# Reshaping a minibinder against the flagellar protein FlgN

Our target was FlgN from Planctomycetota, or possibly one domain of it: METAWESEIAAFLAHLSNVQQKTLDVLTRKGRLLAAADTAGLAALEGEEEELIAGLQDCLRRREELLDRAGQEGLPSQNVRQLAQAVGGRPPSPLDDQMRRAAHRGRLLQHQSLVNWVLAQKTLIHLSQLLEIIATGGRLQPTYHKDSAIQATGALVDHAA

Our starting point was a minibinder of 63 residues: MDIKEEIEKKVKKFEKKMKKLLKKLKKSGNPKLAQAIGLIEMELNTIKFIVKIYKLLKKEKKK

The two are predicted to dock like this:
């Protein structure tokens, strides 16, 4: 006898797995493109970014709704694993495989997200340096050095004294 | 918590500085500076996306 709960959890996990796969692919590609400063490649992925954000937000919403209904029915509602174990009956349950796959992809996503976070911090420092060079270029003395961005930075330091 | 708040604050401060500079540079009409601004904007948008995904994945940490 299948339950409505088993069916709903399975549908949620299938949807989650799909969104996780797409997110991992885009994060991996974005990380590589950012490290290479490939701005054309980054621009090509912009449409996928909006779809991924919407998909992740939808997964969070569906999870909240699922757990909220479980709690109102007196079922475990702290997380999807707890709920699935309560409604899945005797092991091995088909939900066990789906949950293991989702947990595995979740760990891969957290790892890739952390890698991209570190890269984003490095990139932001680099962009800050570029922005300062652009900002000082408007105050560069022509007789100082006409062809050096490093000299522009040095001229700003001398000028500030 | 500290680390998450620090990068978001740095991104917001950078975005404000960049937008002020971009506004000034667009008035000057220099094509090479406009191109440089566009490249910086694309990389900043990628950073913002990475931060937003990181935040969403943290909310998903309990399954």
């Amino acid at each position: 006898m299948e339950t409505a709960w088993e069916s709903e959890i399975a549908a949620f996990l299938a949807h989650l797995s799909n969104v996780q796969q797409k997110t991992l692919d885009v994060l991996t590609r974005k990380g590589r493109l950012l490290a290479a400063a490939d701005t054309a490649g980054l621009a090509a992925l912009e449409g996928e970014e909006e779809e991924l954000i919407a998909g992740l937000q939808d997964c969070l919403r569906r999870r909240e709704e699922l757990l909220d209904r479980a709690g109102q029915e007196g079922l475990p509602s702290q997380n999807v694993r707890q709920l699935a174990q309560a409604v899945g009956g005797r092991p091995p349950s088909p939900l066990d495989d789906q949950m293991r796959r989702a947990a595995h992809r979740g760990r891969l996503l957290q790892h890739q997200s952390l890698v991209n976070w570190v890269l984003a911090q490095k990139t932001l420092i680099h962009l800050s340096q570029l922005l300062e060079i652009i900002a000082t270029g408007g105050r560069l003395q022509p007789t100082y050095h006409k062809d050096s961005a490093i000299q522009a930075t040095g001229a700003l330091v001398d000028h500030a004294a | 918590m500290d680390i998450k708040e620090e990068i978001e604050k740095k991104v917001k401060k950078f975005e404000k500085k960049m937008k002020k500079l971009l506004k000034k540079l667009k008035k000057s009409g220099n094509p090479k500076l406009a191109q440089a601004i566009g490249l910086i904007e694309m990389e900043l948008n990628t950073i913002k996306f990475i931060v937003k995904i990181y935040k969403l994945l943290k909310k998903e940490k309990k399954k």

Let me show you the site. The binder laid two helices against a largely helical surface. Its first helix ran along the target's Trp117, Leu124 and Leu131, while its second reached the target's Leu27, Leu34, Ile53 and Leu60, among others.

The structures and binding effects I describe, however plausible, were computed and never measured. A script chose the changes and applied each set to the best design so far, which I'll call the parent sequence.

## p.Ile47Met + p.Leu57Met

When p.Ile47Met + p.Leu57Met was applied, contact with the target was predicted to weaken. Both positions lay on the binder's second helix. Ile47 had rested against the target's Ala120, Thr123 and Leu124, whereas Met47 met Trp117. Position 57 exchanged the target's Leu109 for Gln110, and the binder shifted. Flexible methionines may have fitted less snugly than the branched residues, but we couldn't separate their effects.

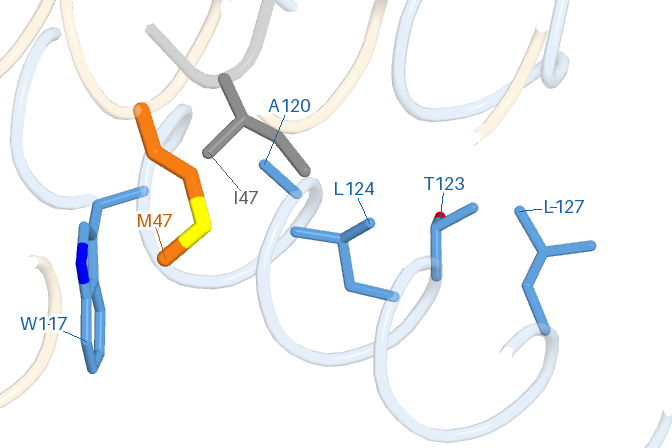
Here is p.Ile47Met, old side chain in gray and new in orange, with target residues including Trp117, Ala120 and Leu124 in blue. Throughout, dashed lines are the polar contacts of just the one model drawn; the text follows the consensus of the predictions, so the two can differ.

## p.Phe14Met

With p.Phe14Met, binding was likely to be poorer. On the binder's first helix, Phe14 had spread across the target's Leu124, Leu127, Ser128 and Leu131. The methionine variant couldn't be placed reliably, so I can only infer that a slender chain was a poor substitute for a broad ring.

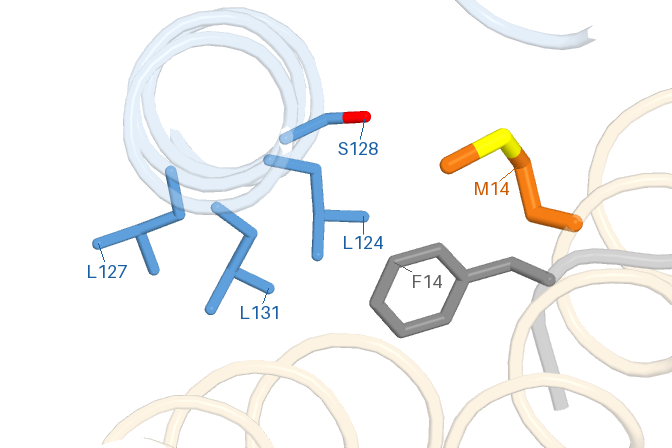
This is p.Phe14Met beside the target's Leu124, Leu127, Ser128 and Leu131.

## p.Ala36Leu

In the p.Ala36Leu variant, predicted binding was diminished. Ala36, on the binder's second helix, had only grazed the target's Ile134, and with leucine no dependable arrangement emerged. Perhaps the larger side chain lacked room, though that faint contact didn't settle the matter.

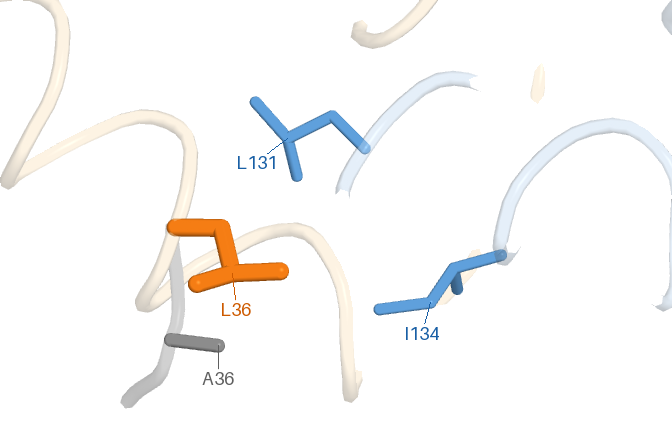
We see p.Ala36Leu with the target's Leu131 and Ile134.

## p.Leu57Asn

The computed affinity with p.Leu57Asn trailed that of the parent sequence. The binder's Leu57 had leaned on the target's Leu109. Asparagine kept that neighbor and hydrogen-bonded to the backbone of the target's Gly106, while the binder shifted. So an added hydrogen bond was no guarantee of improvement, possibly because an amide must shed water to enter a greasy spot.

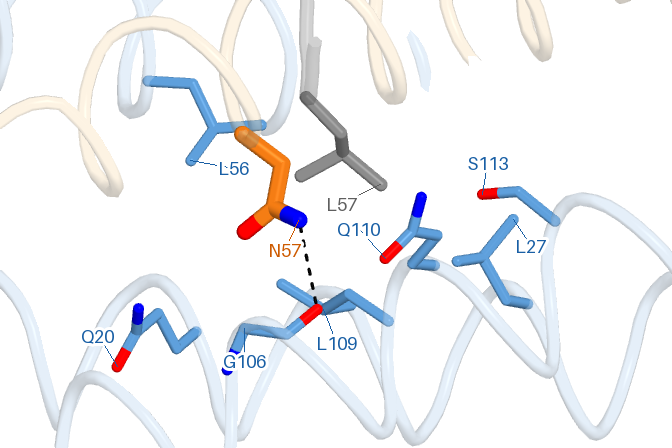
Here p.Leu57Asn appears among target residues including Gly106, Leu109 and Gln110.

## p.Met18Glu + p.Lys59Arg

Against the parent sequence, p.Met18Glu + p.Lys59Arg was predicted to give a poorer binder. Met18 on the first helix had touched the target's Leu131, and Lys59 on the second its Leu60. The variant had no trustworthy placement. Putting a charge beside leucine looked more disruptive than swapping two positive residues, but neither change was tried alone.

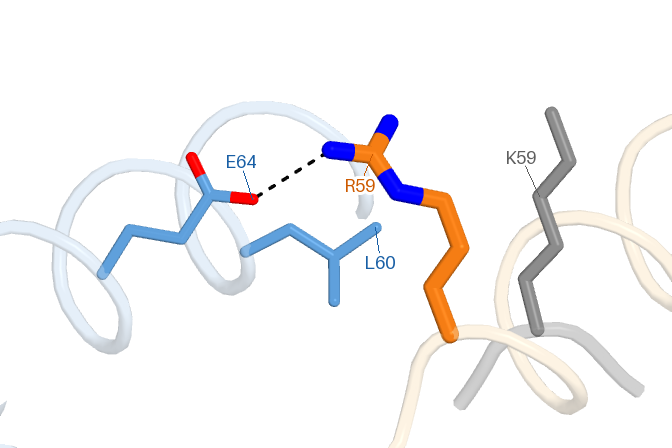
This view shows p.Lys59Arg with the target's Leu60 and Glu64.

## p.Ile53Phe + p.Tyr54Trp

When p.Ile53Phe + p.Tyr54Trp was introduced, the hold on the target was expected to loosen. On the binder's second helix, Ile53 had met the target's Leu27, and Tyr54 its Trp117. The binder now sat differently, with the phenylalanine against the target's Leu56, Cys59 and Leu60 and the tryptophan against its Gly106. The original fit may not have accommodated the combined bulk.

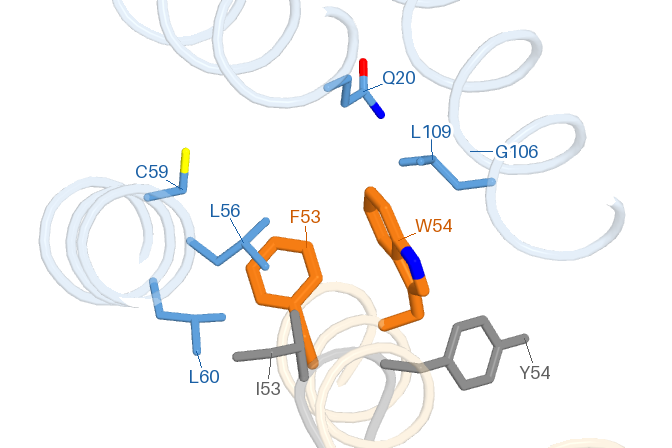
With the old binder laid onto the new pose, we see p.Ile53Phe + p.Tyr54Trp near the target's Leu56, Cys59, Leu60 and Gly106.

## p.Phe14Thr + p.Ile53Met

Once p.Phe14Thr + p.Ile53Met was made, binding was likely to be weaker. The binder lost the ring that had covered the target's Leu124 and Leu127, along with the isoleucine facing its Leu27, and no convincing complex resulted. This agreed with the earlier hint that position 14 needed its ring, although the second change might also have hurt.

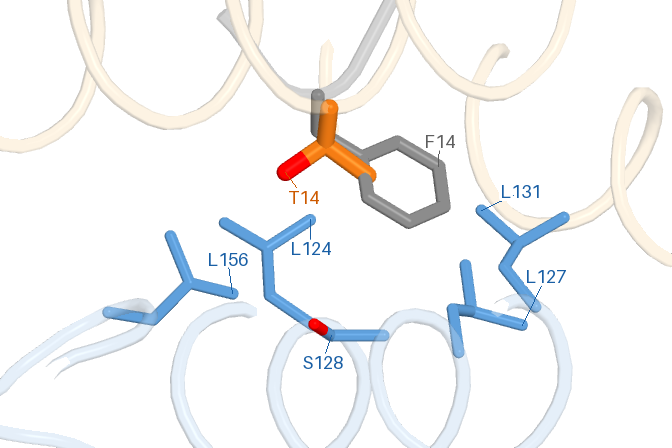
Here is p.Phe14Thr among target residues including Leu124, Leu127 and Leu131.

## p.Met42Arg

In the p.Met42Arg variant, modelled binding was roughly preserved. At this second-helix position, arginine lay against the target's Thr39 and Ala43 just as methionine had, presumably using the hydrocarbon part of its long side chain. Elsewhere, the binder's Thr46 picked up the target's Lys30, and its Tyr54 let go of the target's Trp117. The change wasn't kept.

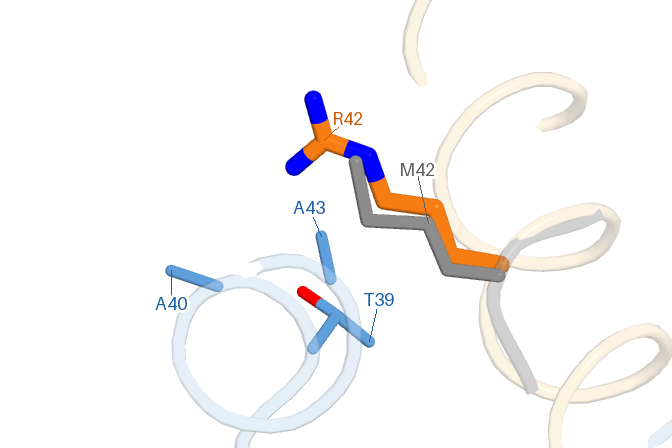
This is p.Met42Arg next to the target's Thr39, Ala40 and Ala43.

## p.Phe49Glu

The predicted affinity with p.Phe49Glu fell short of the parent sequence's. Phe49, on the binder's second helix, had nestled among the target's Val26, Leu27, Lys30, Glu49 and Ile53. With glutamate, the binder's position became uncertain. The nearby lysine apparently couldn't make up for losing the ring and bringing an acid toward nonpolar residues and another glutamate.

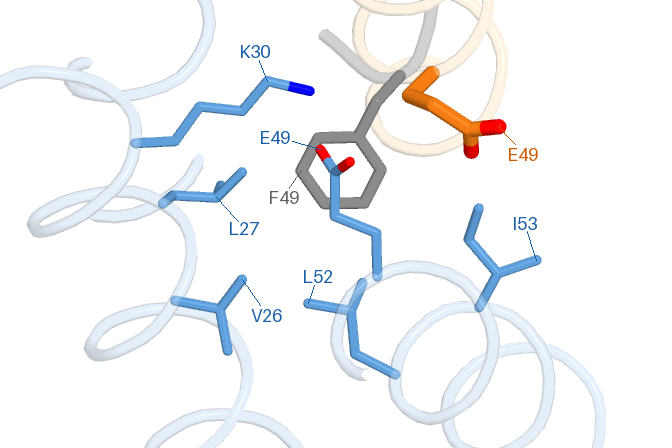
We see p.Phe49Glu with target residues including Leu27, Lys30, Glu49 and Ile53.

## p.Met18Ile + p.Lys59Phe

Compared with the parent sequence, p.Met18Ile + p.Lys59Phe was predicted to leave us a weaker binder. The outgoing side chains had touched the target's Leu131 and Leu60, respectively, so hydrophobic replacements might have seemed a natural match. Yet the variant found no reliable seat on the target, leaving no new contacts to explain the result.

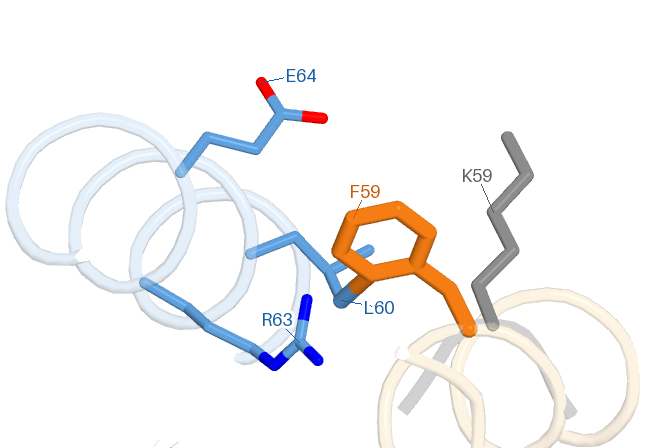
This view shows p.Lys59Phe with the target's Leu60, Arg63 and Glu64.

## p.Glu43Tyr

When p.Glu43Tyr was applied, contact with the target was predicted to strengthen. Glu43, on the binder's second helix, had lain against the target's Thr39 and Leu127. Tyrosine settled among the target's Leu34, Leu42, Ala120, Thr123 and Leu124, and hydrogen-bonded to the backbone of that Leu34. A ring with a polar tip plausibly suited this mostly nonpolar pocket better than a charge.

The binder also shifted. Its Ile7 gained the target's Leu114, its Val11 gained the target's Trp117, and its Phe14 left the target's Leu127, Ser128 and Leu131 for Gln121. Phe14 had lost those same partners in two poorer variants, so that movement alone couldn't explain the gain. This variant became the parent sequence.

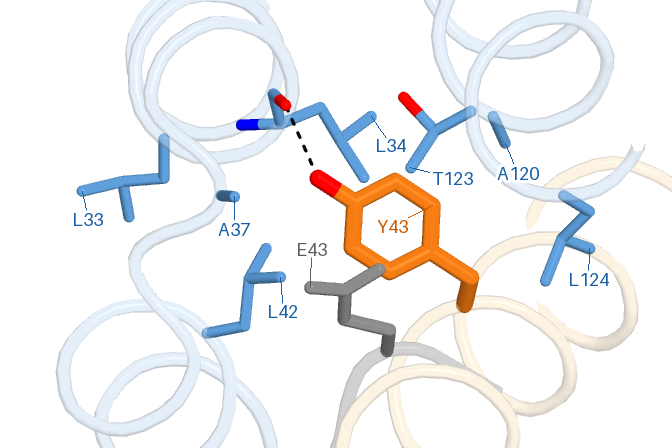
Here is p.Glu43Tyr among target residues including Leu34, Leu42, Ala120 and Leu124.

## p.Leu25Ile

With p.Leu25Ile added, binding was likely to be poorer. In the new parent sequence, Leu25 on the first helix touched the target's Leu131, and isoleucine did too, so the contacts offered no explanation. Isoleucine branches closer to the backbone, which may have suited the helix less well.

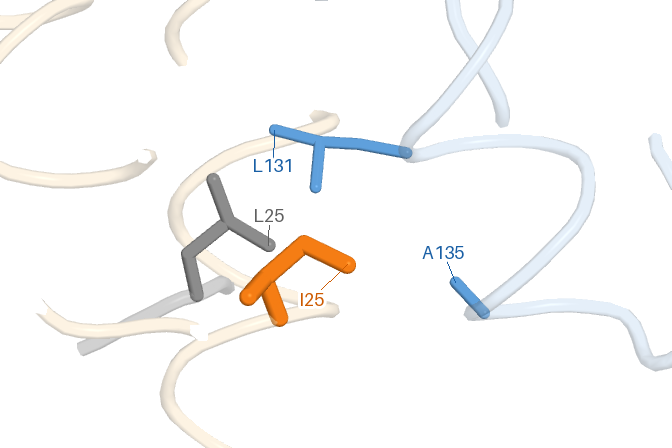
This is p.Leu25Ile beside the target's Leu131 and Ala135.

## p.Lys10Glu

In the p.Lys10Glu variant, predicted binding was enhanced. Both lysine and glutamate merely brushed the target's Trp117, and the binder's Tyr54 lost touch with the target's Ser113, so the contacts didn't account for the gain. One possibility was that glutamate eased repulsion within the binder's lysine-rich first helix. The change joined p.Glu43Tyr in the parent sequence.

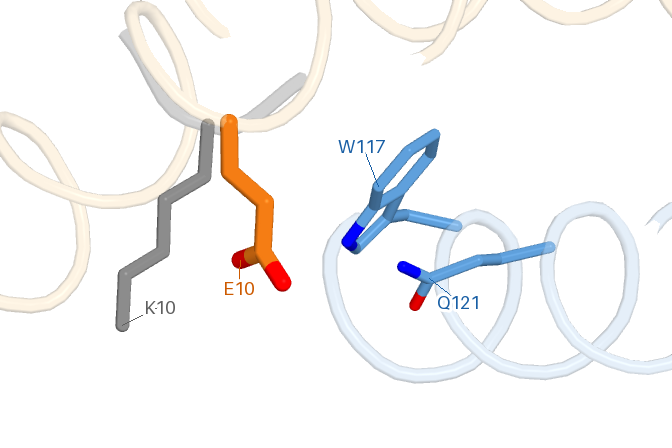
We see p.Lys10Glu with the target's Trp117 and Gln121.

## p.Met42Gln

The modelled affinity with p.Met42Gln lagged behind that of the parent sequence. The binder's Met42 by now covered the target's Thr39, Leu42 and Ala43. Glutamine added a hydrogen bond to that alanine's backbone but gave up the leucine, and the binder's Ile50 lost the target's Lys30. Lost packing may have outweighed the new bond and gains elsewhere. Remember, though, that arginine had been tolerated before the binder shifted, so polarity alone was an incomplete explanation.

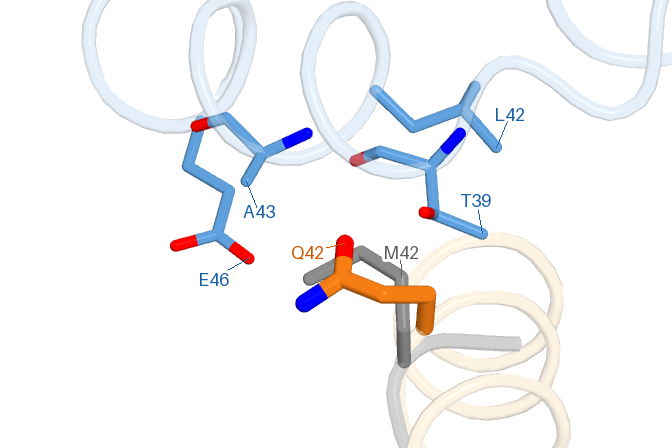
Here p.Met42Gln appears with the target's Thr39, Leu42, Ala43 and Glu46.

## p.Gln35Arg + p.Glu60Leu

Against the parent sequence, p.Gln35Arg + p.Glu60Leu was predicted to give a better binder. These positions lay toward opposite ends of the binder's second helix. Gln35 had lacked a steady partner, whereas arginine reached the target's Leu156. The binder's Glu60 had touched the target's Leu16 and made a backbone hydrogen bond to its Arg63. Leucine retained both and added the target's Leu56, Cys59 and Leu60, although the binder's Leu57 lost the target's Gln110.

Covering that hydrophobic patch was an attractive explanation, but neither change was isolated. Both were carried forward.

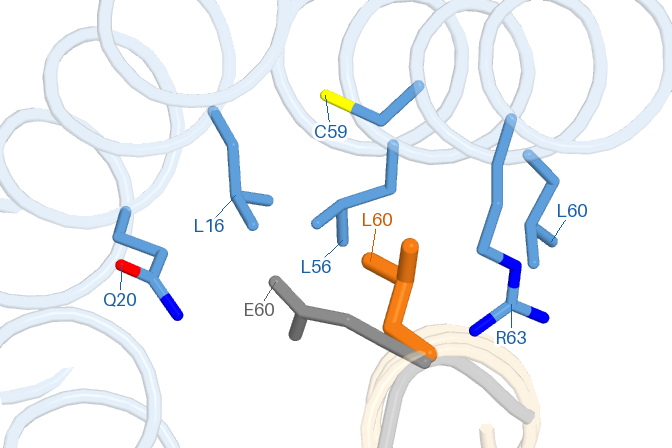
This view shows p.Glu60Leu with target residues including Leu16, Leu56, Cys59, Leu60 and Arg63.

## p.Met18Gln + p.Tyr54Leu

When p.Met18Gln + p.Tyr54Leu was applied, binding was expected to weaken. On the first helix, glutamine kept methionine's contact with the target's Leu124 and hydrogen-bonded to its Ser128. On the second, position 54 moved from the target's Leu114 to Ser113. Meanwhile, the binder's Asn45 and Thr46 lost hydrogen bonds to the target's Glu46 and Lys30, respectively, and its Phe49 slipped off that glutamate. Those distant losses may have outweighed the local gain, whichever change caused them.

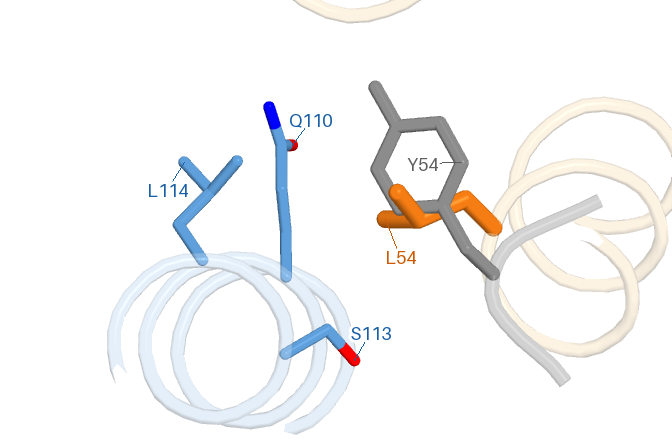
Here is p.Tyr54Leu beside the target's Gln110, Ser113 and Leu114.

## p.Lys10Glu + p.Gln35Arg + p.Glu43Tyr + p.Glu60Leu

The best design carried these four changes. It was predicted to bind far better than the starting design, and its interface was modelled with confidence.

Its sequence was: MDIKEEIEKEVKKFEKKMKKLLKKLKKSGNPKLARAIGLIEMYLNTIKFIVKIYKLLKKLKKK

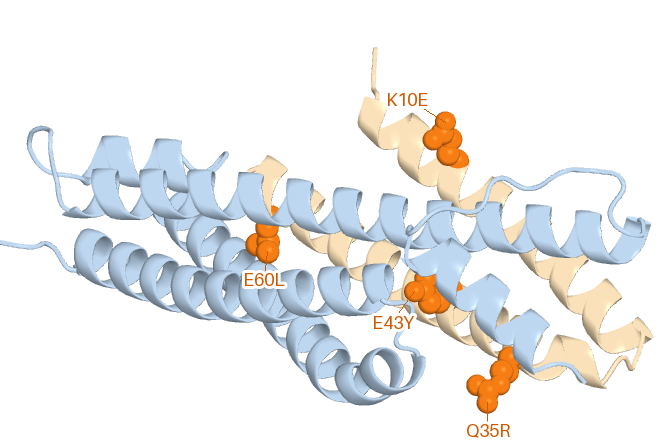
The whole final complex shows the target in pale blue, the binder in pale orange, and the side chains that differ from the start as orange spheres.

So what did this target want from a binder? The predictions favored an extended nonpolar face with well-placed rings. The binder's Phe14 lay over the target's Trp117 and Leu124, and its Phe49 against the target's Ile53 and neighboring glutamates. Its Tyr43 combined packing with a hydrogen bond to the backbone of the target's Leu34.

Around those rings, the predictions favored keeping the binder's Leu25, Met42 and Leu57, and placing glutamate at the peripheral position 10. Its Leu60 on the target's hydrophobic patch had support only from paired changes, as did its Met18, Arg35, Ile47, Ile53, Tyr54 and Lys59.

They argued against removing the rings at binder positions 14 and 49, or adding bulk at 36 or at 53 and 54 together. They also disfavored trading a packed hydrophobic side chain for an amide, even when that trade bought a hydrogen bond.